# Designing an antibody Fv against an ArsR-type domain

The target is an ArsR-type helix-turn-helix domain from a protein of a Planctomycetota bacterium.

Target sequence: MELDRLIHERVRLGIVSALAVNGSLTFTDLRSLLGTTDGNLSAHARRLEDAGYVLCRKTFEGRTPKTEYQLTDIGRQELNAYLNHMEAIIQATRD

Starting Fv: VH: QVQLQESGPGLVAPSQSLSITCTVSGFFLTDLMVNWVRQPPGKGLEWLGMILHFNSQTYNSALKSRLSISKDNSKSQVFLKMNSLHTDDTARYYCARIFRPPMAYWGQGTTVTVSS VL: DIVLTQSPASLSASVGETVTITCRASGNESEKVAWYQQKQGKSPQLLVYYADNLEDGVPSRFSGSGSGTQYSLKINSLQPDDFGSYYCQHRSTIQTFGGGTKLEIK

The predicted pose of the binder on its target:
């Protein structure tokens, strides 16, 4: 049983967990919640987006871009699988 | 320079099995998922299934009993197998990275004809 | 699985006209659709994702809209290069394509 390496990372686990609870969040919201730098957040969010776990909406209203993230159906499925694996590890360790 | 290329048998008899290989470059399969899509001559696109990052698969519900998707990360290859072929399985078969960003990438497709 | 009903199935138009293609999803909580263009003998190419976001390099005369169960692709000032087939796609753990719209020169 192998943990999903895309989710099993401190910042990326934080991203997908925050999105699962909140539905959608802006870049600024995620940065504040996770207490990380713009560059670090951007890099980790990009990994999740490339993997199809999160979607990123880019809107060009006039000159101002808006960035909002949400968990995809695939991302939600993979987070649930990750959590089930963690529960199995916890059970095995307690026995 | 993301690239996907399909390689298949061309002609297959009914009731036999189809095997197609997708060779990928420019990304690692452990980080990305790959989809299979087919298009019968003169018809629309039909999604067949995909393989997720850690060997989980999802399939088109109507075809699930006949399909198997697997991958070999060390060879950068994804495999599609379809059993019990019918003549209406004749189509162009694509592998694709359909997700964002930066853009969706499709192979050129390989034509499979099912005929006796 | 979500069914996407795409209309019209075919459409004739002249260069310079504006056309609209529609896509209706059978489910009420569908993720927003993507739109693809496929030219004869070529692989599909992404035009629009998340209903209304234009892919890099796609001309601004293409635009997408919609939410819930109703989505549209609009092509302003048709160019010769725009003729071909168009597909909407719903992306989830199961992927679904619309039946396609063939856009032909009048």
């Amino acid at each position: 049983m192998e943990l999903d390496r895309l989710i099993h990372e401190r910042v990326r686990l934080g991203i997908v967990s925050a999105l699962a609870v909140n539905g959608s969040l802006t870049f600024t919201d995620l940065r504040s919640l996770l207490g990380t730098t713009d560059g670090n957040l951007s890099a980790h969010a990009r990994r999740l987006e490339d993997a199809g776990y999160v979607l990123c909406r880019k809107t060009f209203e006039g000159r101002t871009p808006k960035t909002e993230y949400q968990l995809t159906d695939i991302g939600r499925q993979e987070l649930n699988a990750y959590l089930n694996h963690m529960e199995a590890i916890i059970q095995a360790t307690r026995d | 320079q993301v690239q996907l290329q399909e390689s298949g048998p061309g002609l297959v008899a009914p009731s036999q099995s189809l095997s197609i290989t997708c060779t990928v470059s420019g990304f690692f399969l452990t980080d990305l998922m790959v989809n299979w899509v087919r298009q019968p001559p003169g018809k629309g696109l039909e999604w067949l299934g995909m393989i997720l990052h850690f060997n989980s698969q999802t399939y088109n519900s109507a075809l699930k009993s006949r399909l198997s998707i697997s991958k070999d990360n060390s060879k950068s290859q994804v495999f599609l197998k379809m059993n019990s072929l019918h003549t209406d399985d004749t189509a162009r078969y694509y592998c694709a990275r359909i997700f964002r960003p930066p853009m969706a990438y499709w192979g050129q497709g390989t034509t499979v004809t099912v005929s006796s | 699985d979500i069914v996407l009903t795409q209309s019209p199935a075919s459409l004739s138009a002249s260069v310079g006209e504006t056309v609209t293609i529609t896509c209706r999803a059978s489910g009420n909580e569908s993720e927003k659709v993507a739109w693809y263009q496929q030219k004869q003998g070529k692989s599909p190419q992404l035009l629009v994702y998340y209903a209304d976001n234009l892919e890099d390099g796609v001309p601004s005369r293409f635009s997408g809209s919609g939410s819930g169960t109703q989505y549209s692709l609009k092509i302003n000032s048709l160019q010769p290069d725009d003729f071909g087939s168009y597909y909407c796609q719903h992306r989830s753990t199961i992927q679904t394509f619309g039946g396609g719209t063939k856009l032909e020169i009048k």

The target site spans helical residues R46, R47, E49, D50, A51, D73, I74, Q77 and E78, strand residues L55, R57 and Q70, and loop residues D4, L6, G52 and Y53. Antibody residues are marked VH or VL, and numbering runs sequentially along each chain.

All structures and binding outcomes here are computed, not measured. Each variant is built from and compared with the baseline, the best design so far.

## Variant 1

What does VL S92D, in CDR-L3, do?

Predicted binding is weaker, and the baseline stays. The serine hydrogen-bonds to target D73, whereas the variant has no reliable docked arrangement. Repulsion between the aspartates is a plausible cost, though it may depend on the surroundings.

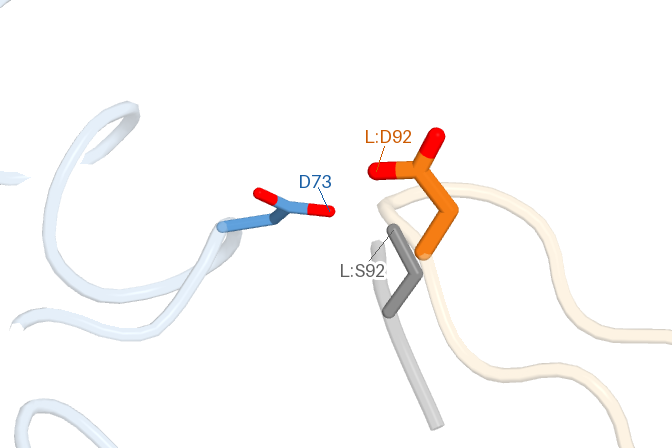
VL S92D beside target D73, with the old side chain gray, the new one orange and target residues blue. Here and below, any dashes link polar atoms that lie close in one sampled model; some don't hold up in repeat predictions, and the text doesn't count them.

## Variant 2

How does VH L32F, in CDR-H1, fare?

It strengthens predicted binding and becomes the baseline. Both side chains rest against target D50, which the broader ring may cover better. Elsewhere, VH L52 gains contact with target E78, while VH H53 loses its hydrogen bond to the target A51 backbone.

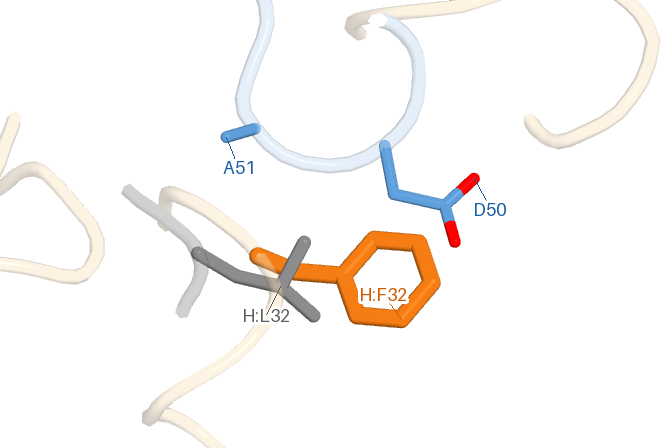
VH L32F with target D50 and A51.

## Variant 3

What follows from VH I98L, in CDR-H3?

Predicted binding is about the same, so the baseline is kept. Neither of these similar side chains touches the target consistently. VH R100 loses contact with target R46, at no evident cost.

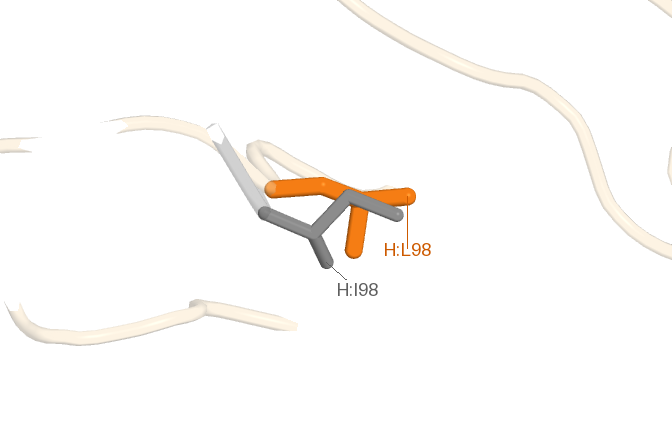
VH I98L, with no target residue close enough to draw.

## Variant 4

What is the effect of VH F54G/Q57T, both in CDR-H2?

Predicted binding is stronger, and both mutations carry forward. Glycine gives up the phenylalanine's contacts with target E2, L3 and D4, and VH 57 has no lasting contact before or after. The contacts do not explain the gain, and neither mutation can be credited alone.

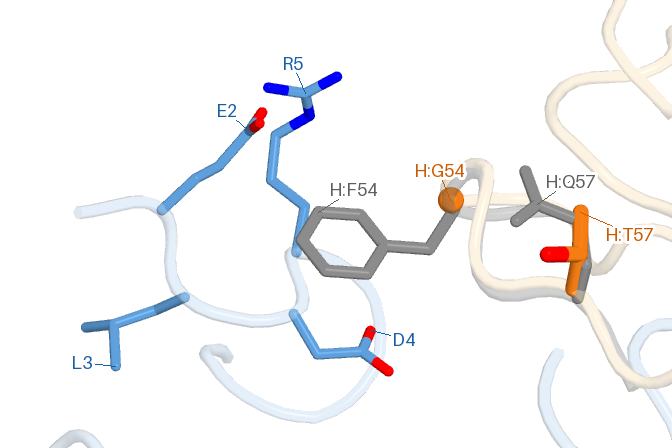
VH F54G/Q57T with target E2, L3, D4 and R5.

## Variant 5

What happens with VH L52N, in CDR-H2?

Predicted binding is far weaker, leaving the baseline unchanged. Leucine lies against target I74 and E78, but with asparagine the Fv cannot be placed reliably. A polar amide is probably a poor substitute beside the hydrophobic isoleucine.

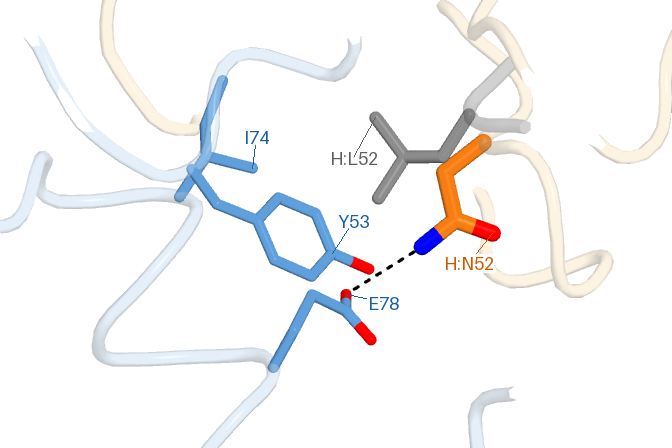
VH L52N with target Y53, I74 and E78.

## Variant 6

How do VH S56G and VL Y50E, in CDR-H2 and CDR-L2, fare together?

The pair makes predicted binding much weaker and is dropped. In the baseline, the serine only grazes target E78, while the tyrosine lies against target L55 and R57. The variant yields no dependable complex. Losing the ring is the likelier cause, although the mutations are not tested separately.

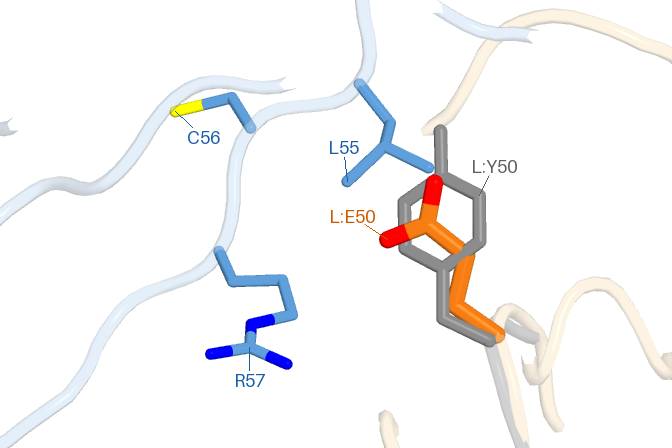
VL Y50E with target L55, C56 and R57, the variant overlaid on the earlier design's pose.

## Variant 7

What about VH F32M with VL Y50A?

Predicted binding is far weaker, so the baseline holds. Methionine keeps the phenylalanine's contact with target D50, but alanine scarcely reaches target L55 and R57. This suggests that the tyrosine's broad surface matters, though the methionine may share the blame.

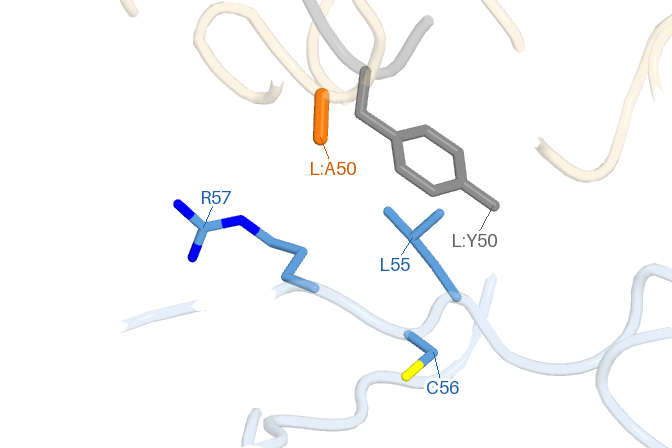
VL Y50A with target L55, C56 and R57.

## Variant 8

What does VH T58N/R100G, in CDR-H2 and CDR-H3, do?

Stronger predicted binding makes this the new baseline. Asparagine hydrogen-bonds to target Q77, where threonine had no consistent contact. The arginine lay against target E49 and D50 and formed a salt bridge with D50, but also sat near positively charged target R46. Glycine only brushes E49 and D50, and VH P101 now meets E49. The new hydrogen bond, relief of repulsion, or both may be responsible.

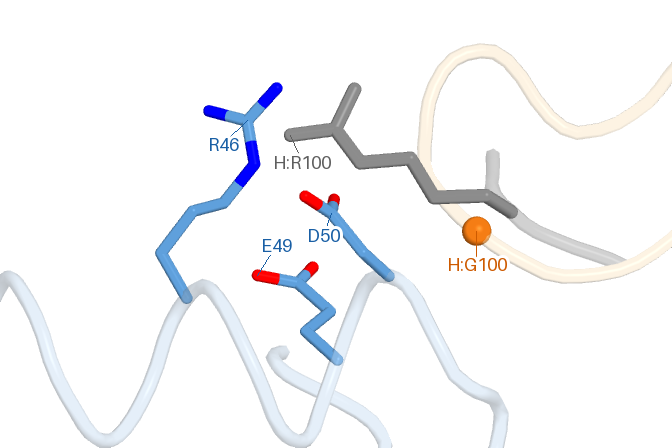
VH R100G with target R46, E49 and D50.

## Variant 9

What results from VH G100R with VL S92D?

Predicted binding becomes far weaker, and neither mutation is kept. The restored arginine grazes target E49 without recovering its salt bridge. The aspartate trades serine's hydrogen bond to target D73 for a like-charge encounter. Among other changes, VH D31 loses its backbone hydrogen bond with target A51, and VL K32 and Y49 lose contact with target D73 and L55, respectively. Either mutation could contribute.

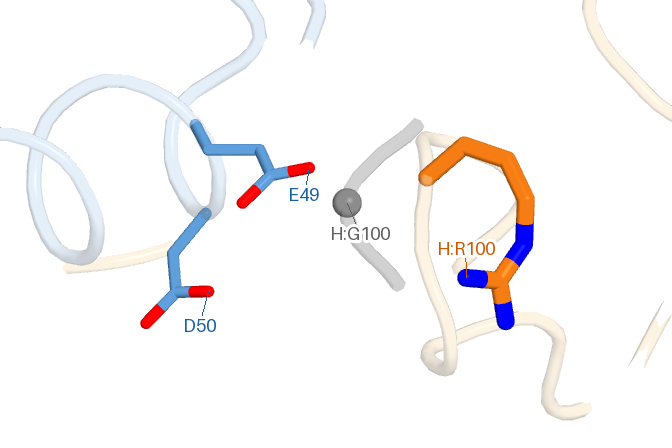
VH G100R with target E49 and D50.

## Variant 10

How does VH G100R/P101L, within CDR-H3, perform?

It weakens predicted binding, so the baseline remains. Arginine again hardly reaches target E49. Proline touched E49, but leucine meets target G52, L55 and T72, and the Fv shifts. VH F99 loses target I74, while VL K32 and Y49 also lose contacts. A reshaped loop may be displacing useful packing.

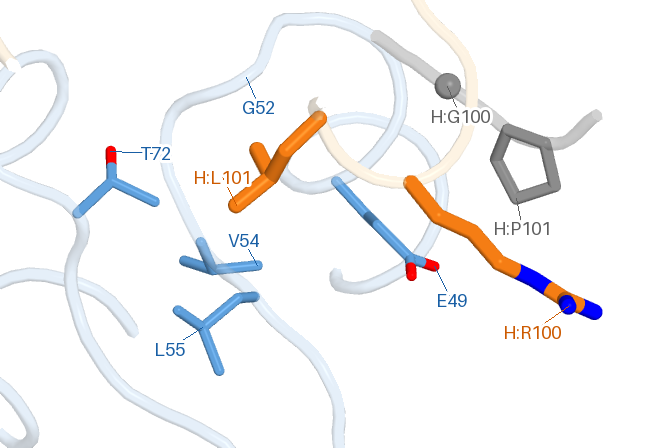
VH G100R/P101L with target E49, G52, V54, L55 and T72, the old binder overlaid on the new pose.

## Variant 11

What comes of VH N58L/G100S?

Predicted binding is much weaker, and the pair is set aside. No trustworthy docking emerges. Leucine cannot make asparagine's hydrogen bond to target Q77, and serine may restrict the loop near target E49 and D50. Their shares of the loss are unknown.

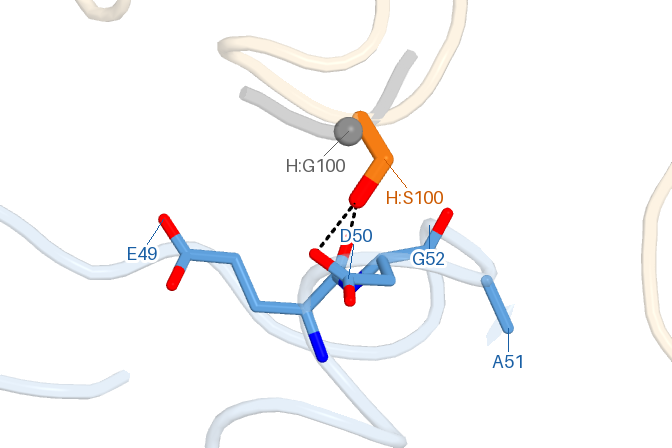
VH G100S with target E49, D50, A51 and G52.

## Variant 12

What is the outcome of VL Y50W/S92Y?

Far weaker predicted binding leaves the baseline in place. Tryptophan meets target L55 and T72 but gives up tyrosine's contact with target R57 and hydrogen bond to target Q70. The new VL Y92 touches target D73 without serine's hydrogen bond, and VL Y49 loses target L55. Extra bulk apparently cannot replace well-placed hydroxyls here.

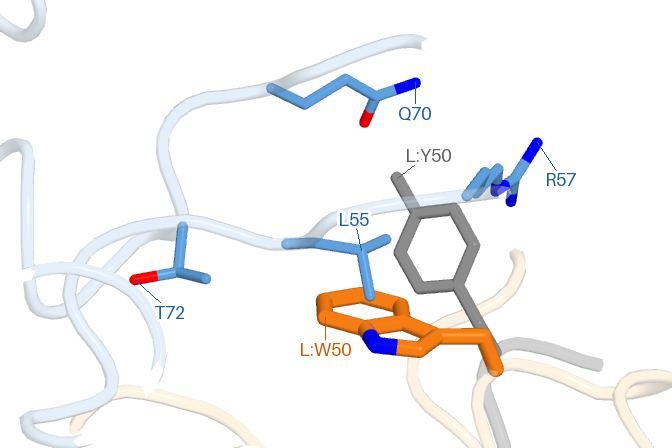
VL Y50W with target L55, R57, Q70 and T72.

## Variant 13

How does VL Y49W/T93A, in the framework and CDR-L3, compare?

Predicted binding is weaker, and the baseline is retained. Tryptophan keeps contact with target L55 and adds target R57. However, threonine sat against target D73 and Q77, which alanine only skims, and VL K32 loses D73. Looser packing there may outweigh the added contact.

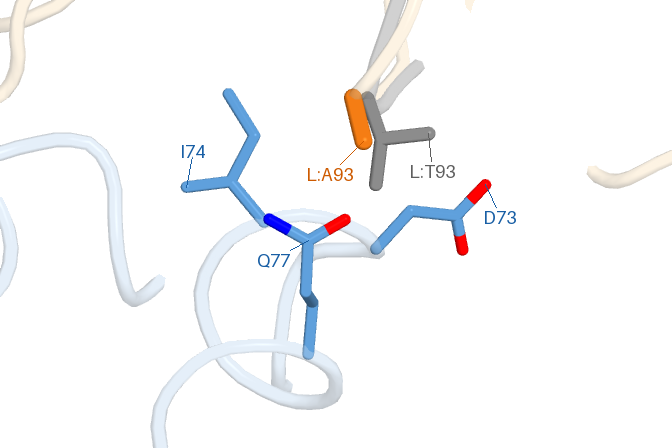
VL T93A with target D73, I74 and Q77.

## Variant 14

What does VH D31N, in CDR-H1, change?

It gives weaker predicted binding and is not adopted. The backbone hydrogen bond with target A51 survives, so the contacts do not explain the loss. The negative charge may help near target R47, with which it formed a salt bridge in the starting design.

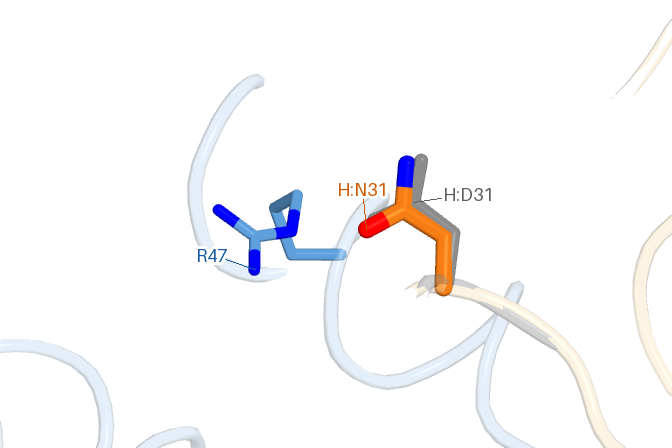
VH D31N with target R47.

## Variant 15

What happens when VH H53P, in CDR-H2, accompanies VL S92D?

Predicted binding is essentially unchanged, and the baseline stands. Proline rests on target L6 and A51, losing histidine's hydrogen bonds to target D4 and Y53. The aspartate again faces target D73 with like charge, and other VL contacts disappear, while VH S56 gains a hydrogen bond to target E78. Effects may offset each other, but the contacts leave this uncertain. VL D92 is evidently tolerable in some settings.

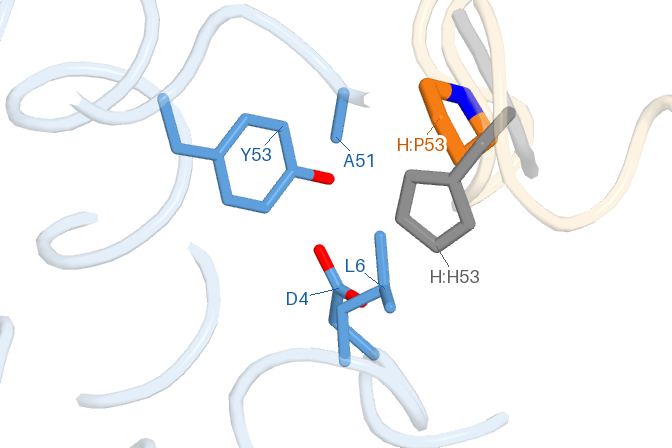
VH H53P with target D4, L6, A51 and Y53.

## The final design

Variant 8 is the best overall, carrying VH L32F/F54G/Q57T/T58N/R100G with VL unchanged. Its predicted binding is far stronger than the starting design's, and its interface is modelled with confidence.

Final Fv: VH: QVQLQESGPGLVAPSQSLSITCTVSGFFLTDFMVNWVRQPPGKGLEWLGMILHGNSTNYNSALKSRLSISKDNSKSQVFLKMNSLHTDDTARYYCARIFGPPMAYWGQGTTVTVSS VL: DIVLTQSPASLSASVGETVTITCRASGNESEKVAWYQQKQGKSPQLLVYYADNLEDGVPSRFSGSGSGTQYSLKINSLQPDDFGSYYCQHRSTIQTFGGGTKLEIK

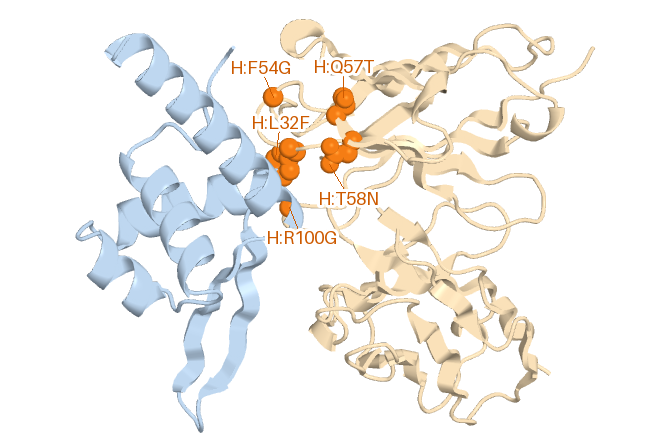
The final complex, with the target pale blue, the binder pale orange and side chains that differ from the start as orange spheres.

## What this target wants

The predictions favor hydrophobic cover for target I74, supplied by VH M33, M50, L52 and F99, and phenylalanine at VH 32 against target D50. They also favor keeping aspartate at VH 31.

With less certainty, since the mutations came in pairs, they favor glycine at VH 54 and 100, proline at VH 101 and asparagine at VH 58 for target Q77. The same caveat applies to tyrosine at VL 50, spanning target L55, R57 and Q70, and threonine at VL 93. Around target D73, the best model uses a hydrogen bond from VL S92 and a salt bridge from VL K32, while VL D52 pairs with target R57.

The predictions argue against asparagine at VH 52, replacing VL Y50, and larger side chains at VH 100. Aspartate at VL 92 is risky, though not always costly.